# A minibinder for an Aliivibrio substrate-binding domain-containing protein

The target was a substrate-binding domain-containing protein from Aliivibrio.

Target sequence: MLRIGVSETVVHTWLPHYLALIHQNLPHLEVELIVDATINLRKELLARNIDIAILLGVVDEPNVVSQAICNYDLHWVASPALQQTQKNKVLNFAQWPLITYARNTSPYYEIERYFNTHNNQATRFYSASSLSASIRLAESGIGIAILPKEVIHTSLQNNTLEIIEADWSPSPLQFSVAYIDTPVNLMTMESVKLTFEAVKQYKNVN

Starting binder: MLDLRIYEKDDGFVVRVDRFDDDGRLLSREARDFTAAELRDFLRAAEDEDRVVEIFQPYTPGEAWEN

Backbone model:
């Protein structure tokens, strides 16, 4: 039994490739999958309740191997209908809710800090731990979301979301794979190697 | 203060609406089904009210009424 914790961004991008590679290369390995916010995944890894964490940022702890694996640029997006309500198609970020990320995550904090220090108007933040719900809310014209292109390819293709111009965008989402290597677990290490192959396969198709 | 927990479901959303007094005591809790358009109109109508909005994983029956 291998317990793997992943952030939701991974679920919506390369996780299916990873699970397929595990099935193909390690067919007798039982996998328990957990999807959670980075802060919880970090806690679960350190408590040894999961064997592998794929999460935002770096786990800077003794005995933890943390390896950068992928990053995704973030783009402000809104429905075309929302954009058409604005003069010259320039959205006023203070007028609309900003659909962000879960509280206590790096993206949530970075966005909140930017707008609190660089905007003299109140900004409304909706925290979101579900990318699929964030996409649906943005497509419905509820607000402006901040999302990787990789998770909204269909929405862009169907013109249900558009990337909008902004004076600022937050840092790219930087993901790492992390595990504890004391004691050495060969199945954990083999499964970690497959994460890098899964990302490679995902990039070749996208 | 309002605490809105929005859960995705197949054809819309379930929203748990919690209302608190100034001391943080829960005054009411209800769960309501919304289409996307109804939710948009609800959120816009309440935009001046002090609130926290959180969006969660897809709805599982029973979970909307638990802490």
């Amino acid at each position: 039994m291998l317990r793997i914790g992943v952030s939701e961004t991974v679920v919506h991008t390369w996780l299916p490739h990873y699970l397929a590679l595990i099935h193909q290369n390690l067919p007798h390995l039982e996998v328990e999958l957990i999807v959670d916010a980075t802060i919880n995944l970090r806690k679960e890894l350190l408590a040894r309740n999961i064997d592998i964490a794929i999460l935002l940022g770096v786990v800077d702890e003794p005995n933890v191997v943390s390896q950068a694996i992928c990053n995704y640029d973030l783009h402000w997006v809104a429905s075309p209908a929302l954009q058409q309500t604005q003069k010259n198609k320039v959205l006023n970020f203070a007028q609309w809710p900003l659909i962000t990320y879960a509280r206590n995550t790096s993206p949530y904090y970075e966005i909140e800090r930017y707008f609190n220090t660089h905007n003299n108007q109140a900004t409304r933040f909706y925290s979101a731990s579900s990318l699929s719900a964030s996409i649906r809310l943005a497509e419905s014209g509820i607000g402006i979301a901040i999302l990787p292109k990789e998770v909204i390819h269909t929405s862009l293709q169907n013109n249900t979301l558009e990337i909008i111009e902004a004076d600022w965008s937050p840092s790219p989402l930087q993901f790492s794979v992390a595990y504890i290597d004391t004691p050495v677990n060969l199945m954990t290490m083999e499964s970690v190697k497959l994460t890098f192959e899964a990302v490679k396969q995902y990039k070749n198709v996208n | 203060m309002l605490d809105l927990r929005i859960y995705e479901k197949d054809d819309g959303f379930v929203v748990r609406v919690d209302r608190f007094d100034d001391d943080g005591r829960l005054l009411s809790r209800e769960a309501r089904d919304f289409t996307a358009a109804e939710l948009r109109d609800f959120l816009r109508a309440a935009e001046d009210e002090d609130r926290v909005v959180e969006i969660f994983q897809p709805y599982t029956p029973g979970e909307a009424w638990e802490n």

All structures and effects here came from comparing computer-predicted complexes, and none was measured.

## Strand 4 and its neighbours

The first mutant carried R51F in the binder's strand 4, where the arginine hydrogen-bonded to target Y126 but lay near the like charge of target R124. With R51F, the predicted affinity of the binder for the target rose. The phenylalanine packed against both target residues, so the gain probably came from replacing charge repulsion with an aromatic surface. This mutant became the incumbent, the design against which the next mutants were compared.

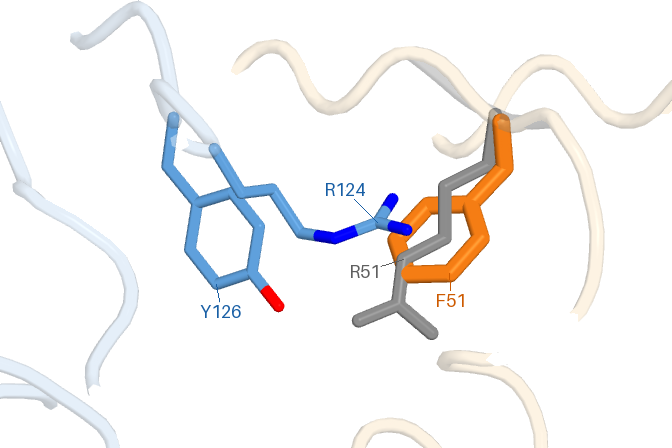
Binder substitution R51F beside target R124 and Y126, with the old side chain in gray, the new one in orange and target residues in blue. Dashes in these pictures mark polar contacts in a single prediction; the text goes by what most predictions agree on, which may be fewer bonds.

The next mutant combined F51R, V53I, E54R and Q57A. Binder F51 had rested on target R124 and Y126, V53 had packed on target Y126 and paired backbones with S127, E54 had formed a salt bridge with target R103, and Q57 had only grazed the target. This variant was predicted to leave the binder far less able to bind. No reliable complex emerged. Placing arginines near the target's R124 and R103 may have caused repulsion, but no single substitution could be blamed.

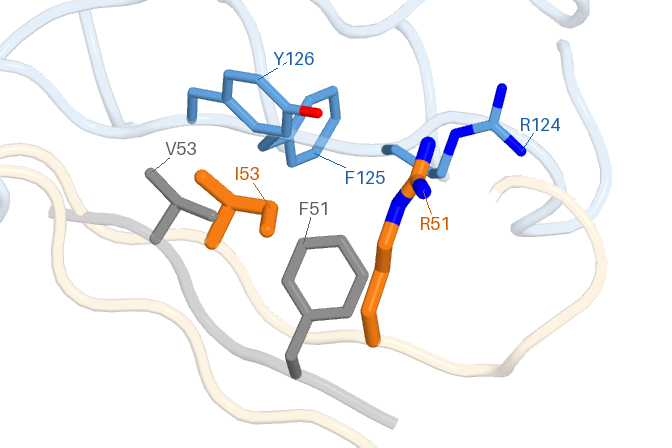
Binder substitutions V53I and F51R, with target R124, F125 and Y126.

R40S, E49D, V52E and F56H came together. In the binder's helix 1, R40 had hydrogen-bonded to the backbone of target S140 and packed on I142. Binder E49 and V52 had only brushed target R124 and R103, respectively, while F56 had a backbone hydrogen bond to target S130. For this variant, computed affinity was lower than the incumbent's. Its placement on the target was uncertain, leaving the cause unresolved.

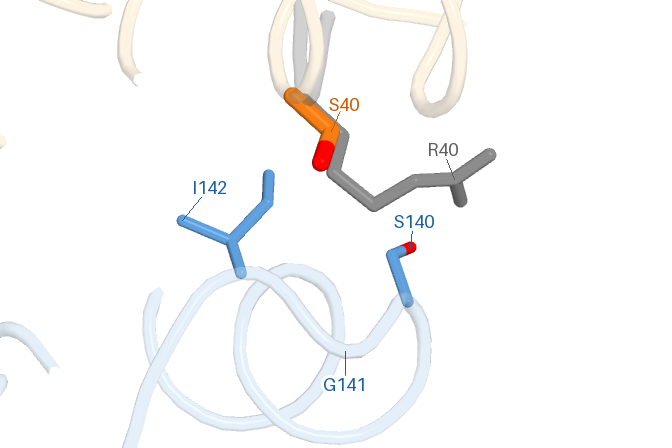
Binder substitution R40S, with target S140, G141 and I142.

F51Y added a hydroxyl to the binder ring that lay against target R124 and Y126. With this substitution, predicted affinity rose. The tyrosine kept the packing and added hydrogen bonds to both residues, including a backbone bond with R124. Binder I55 also reached target Y126, although binder E54 lost its salt bridge. A ring with a polar tip seemed to suit this partly aromatic, partly polar patch, and Y51 was carried forward.

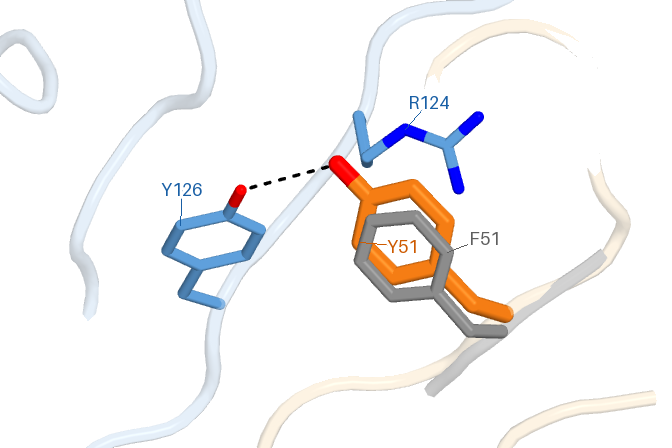
Binder substitution F51Y, with target R124 and Y126.

## Strand 1 and the target helix around R136

E8V was paired with E47Y. Binder E8, in strand 1, had hydrogen-bonded to target S132, formed a salt bridge with R136, and packed against both and A133. Binder E47, in helix 1, had a backbone hydrogen bond to target R124. The variant was expected to bind less well than the incumbent. V8 retained only packing on target A133 and R136, and binder G12 lost its backbone bond to R136. Y47 added packing on target W96 and R124 and a hydrogen bond to the A94 backbone. Losing the carboxylate at position 8 plausibly outweighed these additions, though the substitutions were not separated.

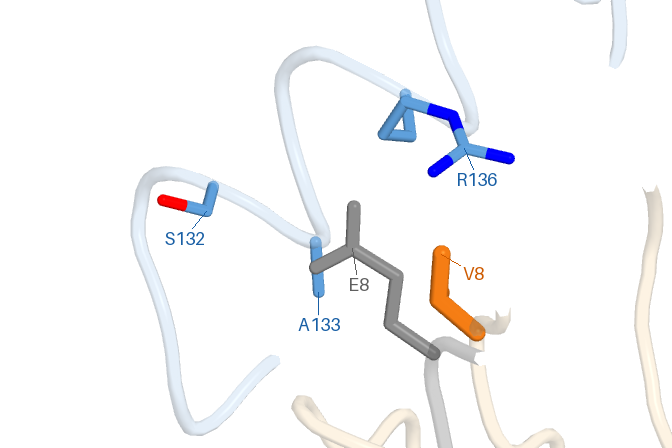
Binder substitution E8V, with target S132, A133 and R136.

E8M alone replaced the same glutamate, the binder's partner for target S132 and R136. Modelled affinity for this variant was far below the incumbent's. Methionine still packed on target S132, A133 and R136, but made neither the hydrogen bond nor the salt bridge. Although binder E54 regained its bridge to target R103, the result suggested that filling this site could not replace its polar interactions.

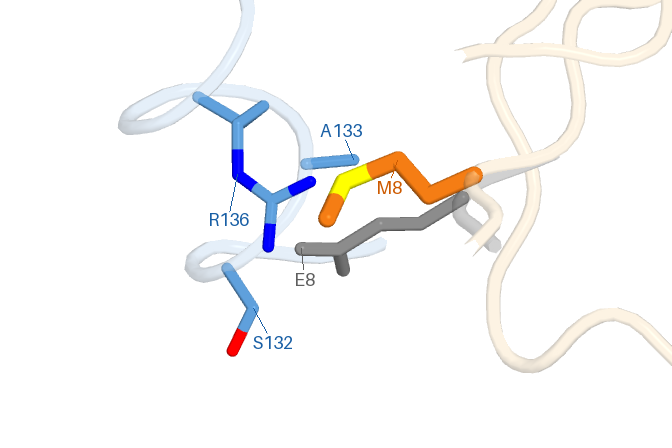
Binder substitution E8M, with target S132, A133 and R136.

## The face formed by helix 1 and the sheet

Another mutant carried F13I, E47H, Y51H and I55M. Binder F13, in strand 2, had packed on target R136 and L137, while E47 and Y51 had bonded to target R124. Binder I55 had paired backbones with target S127 and S129 and packed on Y126, A128 and L137. With these substitutions, predicted affinity fell sharply. No dependable binding arrangement was found, and with several contact points altered together, their contributions could not be told apart.

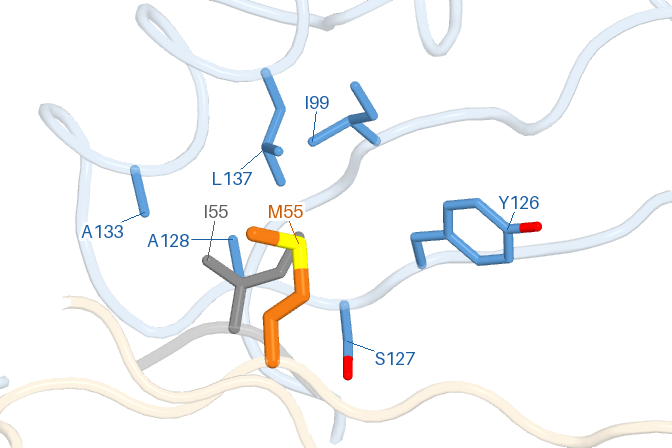
Binder substitution I55M, with target I99, Y126, S127, A128, A133 and L137.

Y51W enlarged the binder ring that packed and hydrogen-bonded against target R124 and Y126. The variant was predicted to be far less able to bind. Tryptophan made only marginal contact with target Y126. Binder E47 and E49 lost their backbone bonds to target R124, and binder I55 no longer packed on Y126. The larger ring apparently could not sit where phenylalanine and tyrosine had, and disturbed its neighbours.

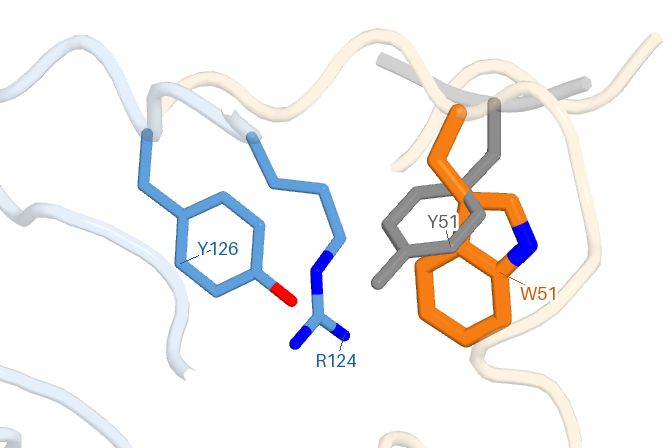
Binder substitution Y51W, with target R124 and Y126.

R40P and Y51H changed the binder's contacts with target S140 and I142 and with target R124 and Y126, respectively. Computed affinity was far lower than for the incumbent. The complex could not be modelled with confidence. Proline may have distorted helix 1, and histidine may have been too short to stand in for tyrosine, but neither was tested alone.

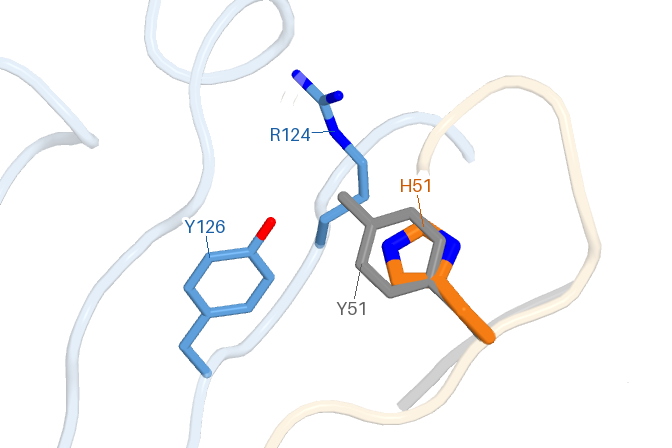
Binder substitution Y51H, with target R124 and Y126.

L43V shortened a side chain in the binder's helix 1 that had packed on target Y126. With L43V, predicted affinity fell. Valine hardly reached target Y126 or I142, suggesting that leucine's length was needed to span the gap. Valine's weaker preference for helices may also have contributed.

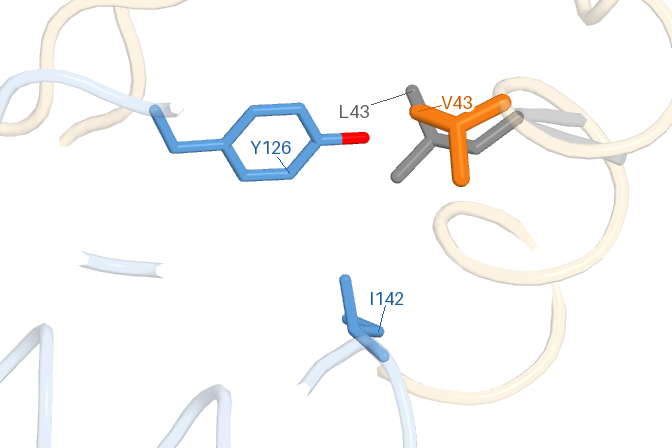
Binder substitution L43V, with target Y126 and I142.

R40Q, E47D, V53H and Q57H were made together. Binder R40 had contacted target S140 and I142, E47 target R124, V53 target Y126 and S127, and Q57 target S129 and S130. This variant was expected to bind the target less well. The binder shifted position: Q40 bonded to the backbone of target G141, D47 skimmed target Y126, and neither histidine held a stable contact. Binder D3 and L4 picked up target R103 and Y126, respectively, but binder E49 and Y51 lost their hydrogen bonds to target R124. The new arrangement seemed a poorer fit, with no one substitution clearly responsible.

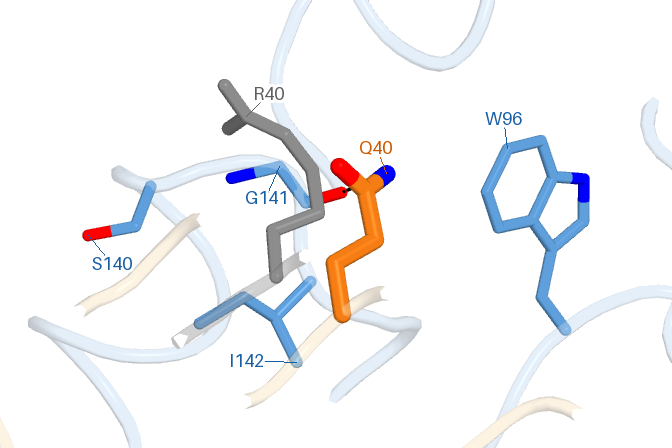
Binder substitution R40Q, with target W96, S140, G141 and I142.

## Contacts along target S132 to I142

E8D shortened the binder's acidic side chain against target S132, A133 and R136. Predicted affinity was lower than the incumbent's. Aspartate kept the hydrogen bond and salt bridge but stopped packing on target S132. Nearby, binder F56 gained a backbone bond to target S130 while binder Q57 lost its packing there. Together with E8M, this suggested that the site favored both glutamate's charge and its reach.

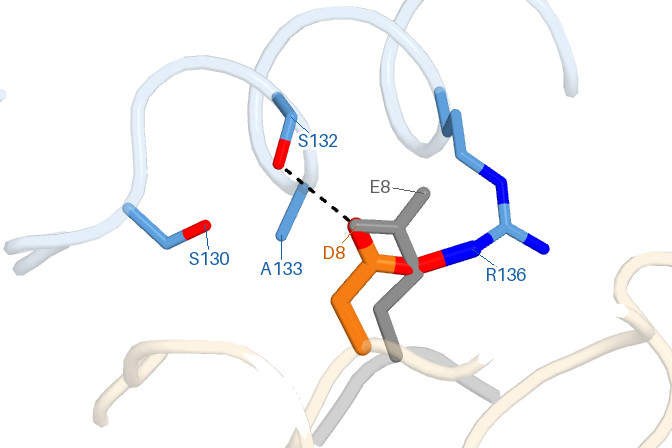
Binder substitution E8D, with target S130, S132, A133 and R136.

R40S was then made alone, removing the binder arginine that bonded to the target S140 backbone and lay on I142. With R40S, modelled affinity fell. Serine lost that bond and scarcely met I142, and binder E49 lost its bond to target R124. New contacts from binder I55 and F56 did not compensate. Arginine's long chain and polar end probably both helped hold helix 1 against the target.

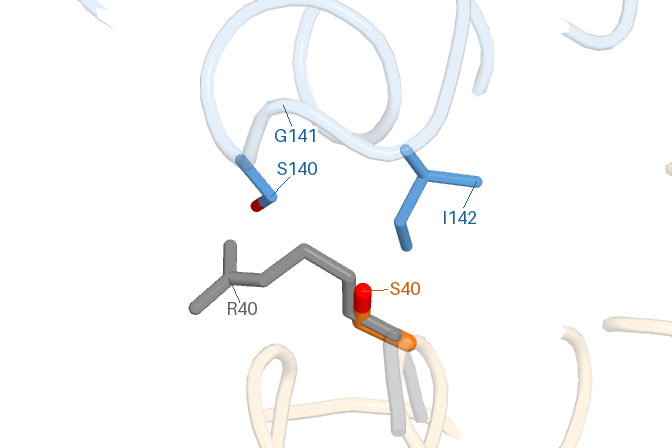
Binder substitution R40S, with target S140, G141 and I142.

## Strand 4 and the following loop

F56E and Q57G altered the binder loop after strand 4. F56 had only lightly touched target S129, S130 and A133, while Q57 had bonded to the target S129 backbone and packed on S130. The variant was predicted to leave the binder better able to bind. E56 hydrogen-bonded to target S129, and G57 made little contact. Binder I6 and I55 gained packing on target L137 and I99, respectively, and binder E54 recovered its salt bridge with target R103. A polar residue beside the serines, a more flexible loop, or both may have helped the strand settle. The pair was carried forward.

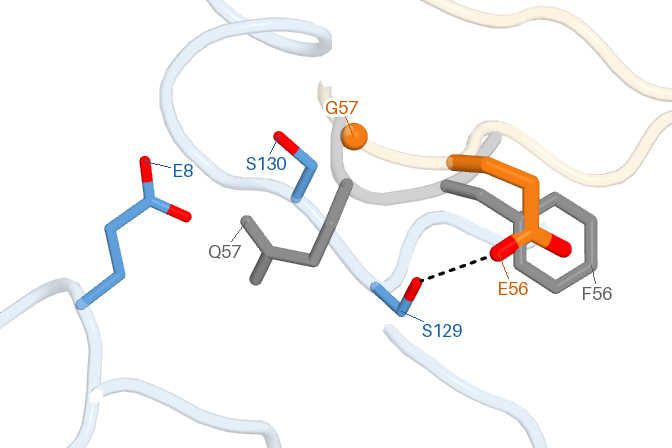
Binder substitutions Q57G and F56E, with the target's E8, S129 and S130.

E54D shortened the binder's salt-bridge partner for target R103. Computed affinity was about the same as the incumbent's. Aspartate kept the bridge, although binder I55 lost its packing on target I99. Either acid appeared to serve here, and the incumbent was retained.

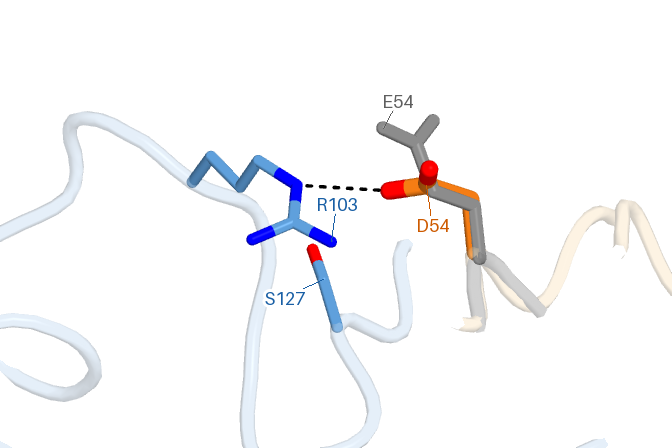
Binder substitution E54D, with target R103 and S127.

Y7W, E47R, E54D and I55V formed the next mutant. Binder Y7 had no persistent target contact, E47 had a backbone bond to target R124, and E54 bridged to target R103. Binder I55 had paired with target S127 and S129 and packed on I99, Y126, A128, A133 and L137. With these substitutions, predicted affinity rose. W7 likewise made no lasting contact, R47 and D54 preserved their predecessors' interactions, and V55 kept the backbone pairing but packed only on target A128 and L137. Binder I6 and K9 also lost contacts, so the interface did not explain the gain. The whole set entered the incumbent.

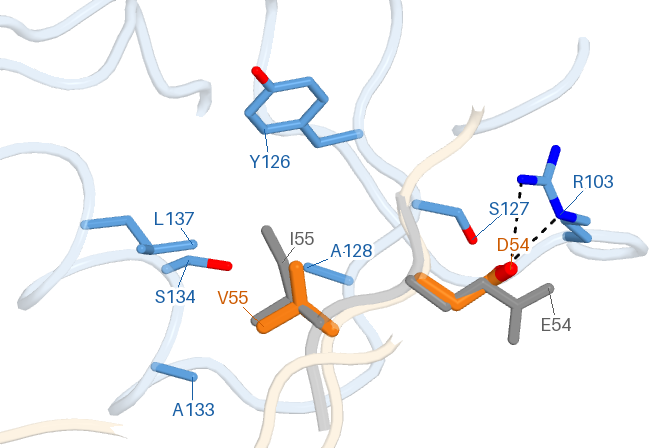
Binder substitutions I55V and E54D, with target R103, Y126, S127, A128, A133, S134 and L137.

Y51R and V55I restored starting residues. Binder Y51 had packed and bonded against target R124 and Y126, and V55 had paired with target S127 and S129 and packed on A128 and L137. This variant was expected to be less able to bind. I55 added packing on target Y126, but R51 made no stable contact. Binder R47 and E49 lost their backbone bonds to target R124, and R47 now lay close to its like charge. Losing the tyrosine was the likelier cause, given the earlier results at position 51, though it was not isolated here.

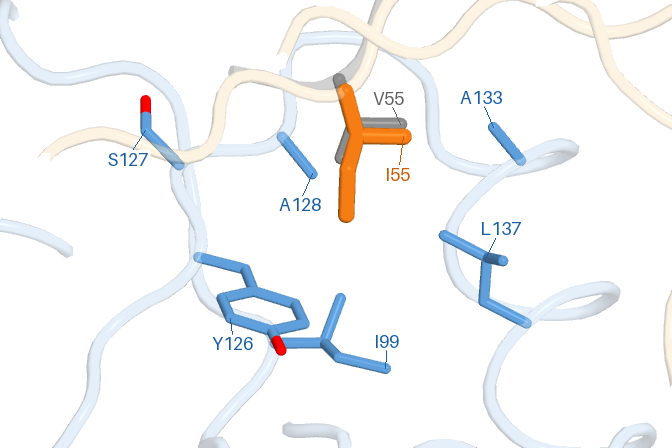
Binder substitution V55I, with target I99, Y126, S127, A128, A133 and L137.

## The complex as a whole

The best design carried Y7W, E47R, R51Y, E54D, I55V, F56E and Q57G. Its interface was modelled with confidence, and it was predicted to bind far better than the starting binder.

Final binder: MLDLRIWEKDDGFVVRVDRFDDDGRLLSREARDFTAAELRDFLRAARDEDYVVDVEGPYTPGEAWEN

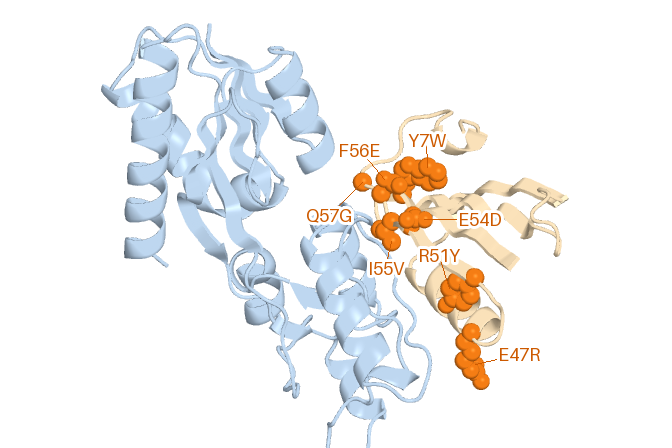
The whole final complex, with the target in pale blue, the binder in pale orange and side chains that differ from the start as orange spheres.

The predictions favored a binder whose strand 4 paired backbones with target S127 and S129 through positions 53 and 55, with compact hydrophobic side chains there. At binder position 51, facing target R124 and Y126, tyrosine did best, followed by phenylalanine. Position 8 called for glutamate against target S132 and R136, whereas position 54 accepted either acid opposite target R103. In helix 1, the long side chains of R40 and L43 were preferred against target I142 and Y126. Binder F13 packed on target R136 and L137 but was never varied alone, and E56 and G57 were favored only as a pair.

The predictions argued against arginine or tryptophan at binder position 51, an uncharged or shorter side chain at position 8, and shortening positions 40 or 43.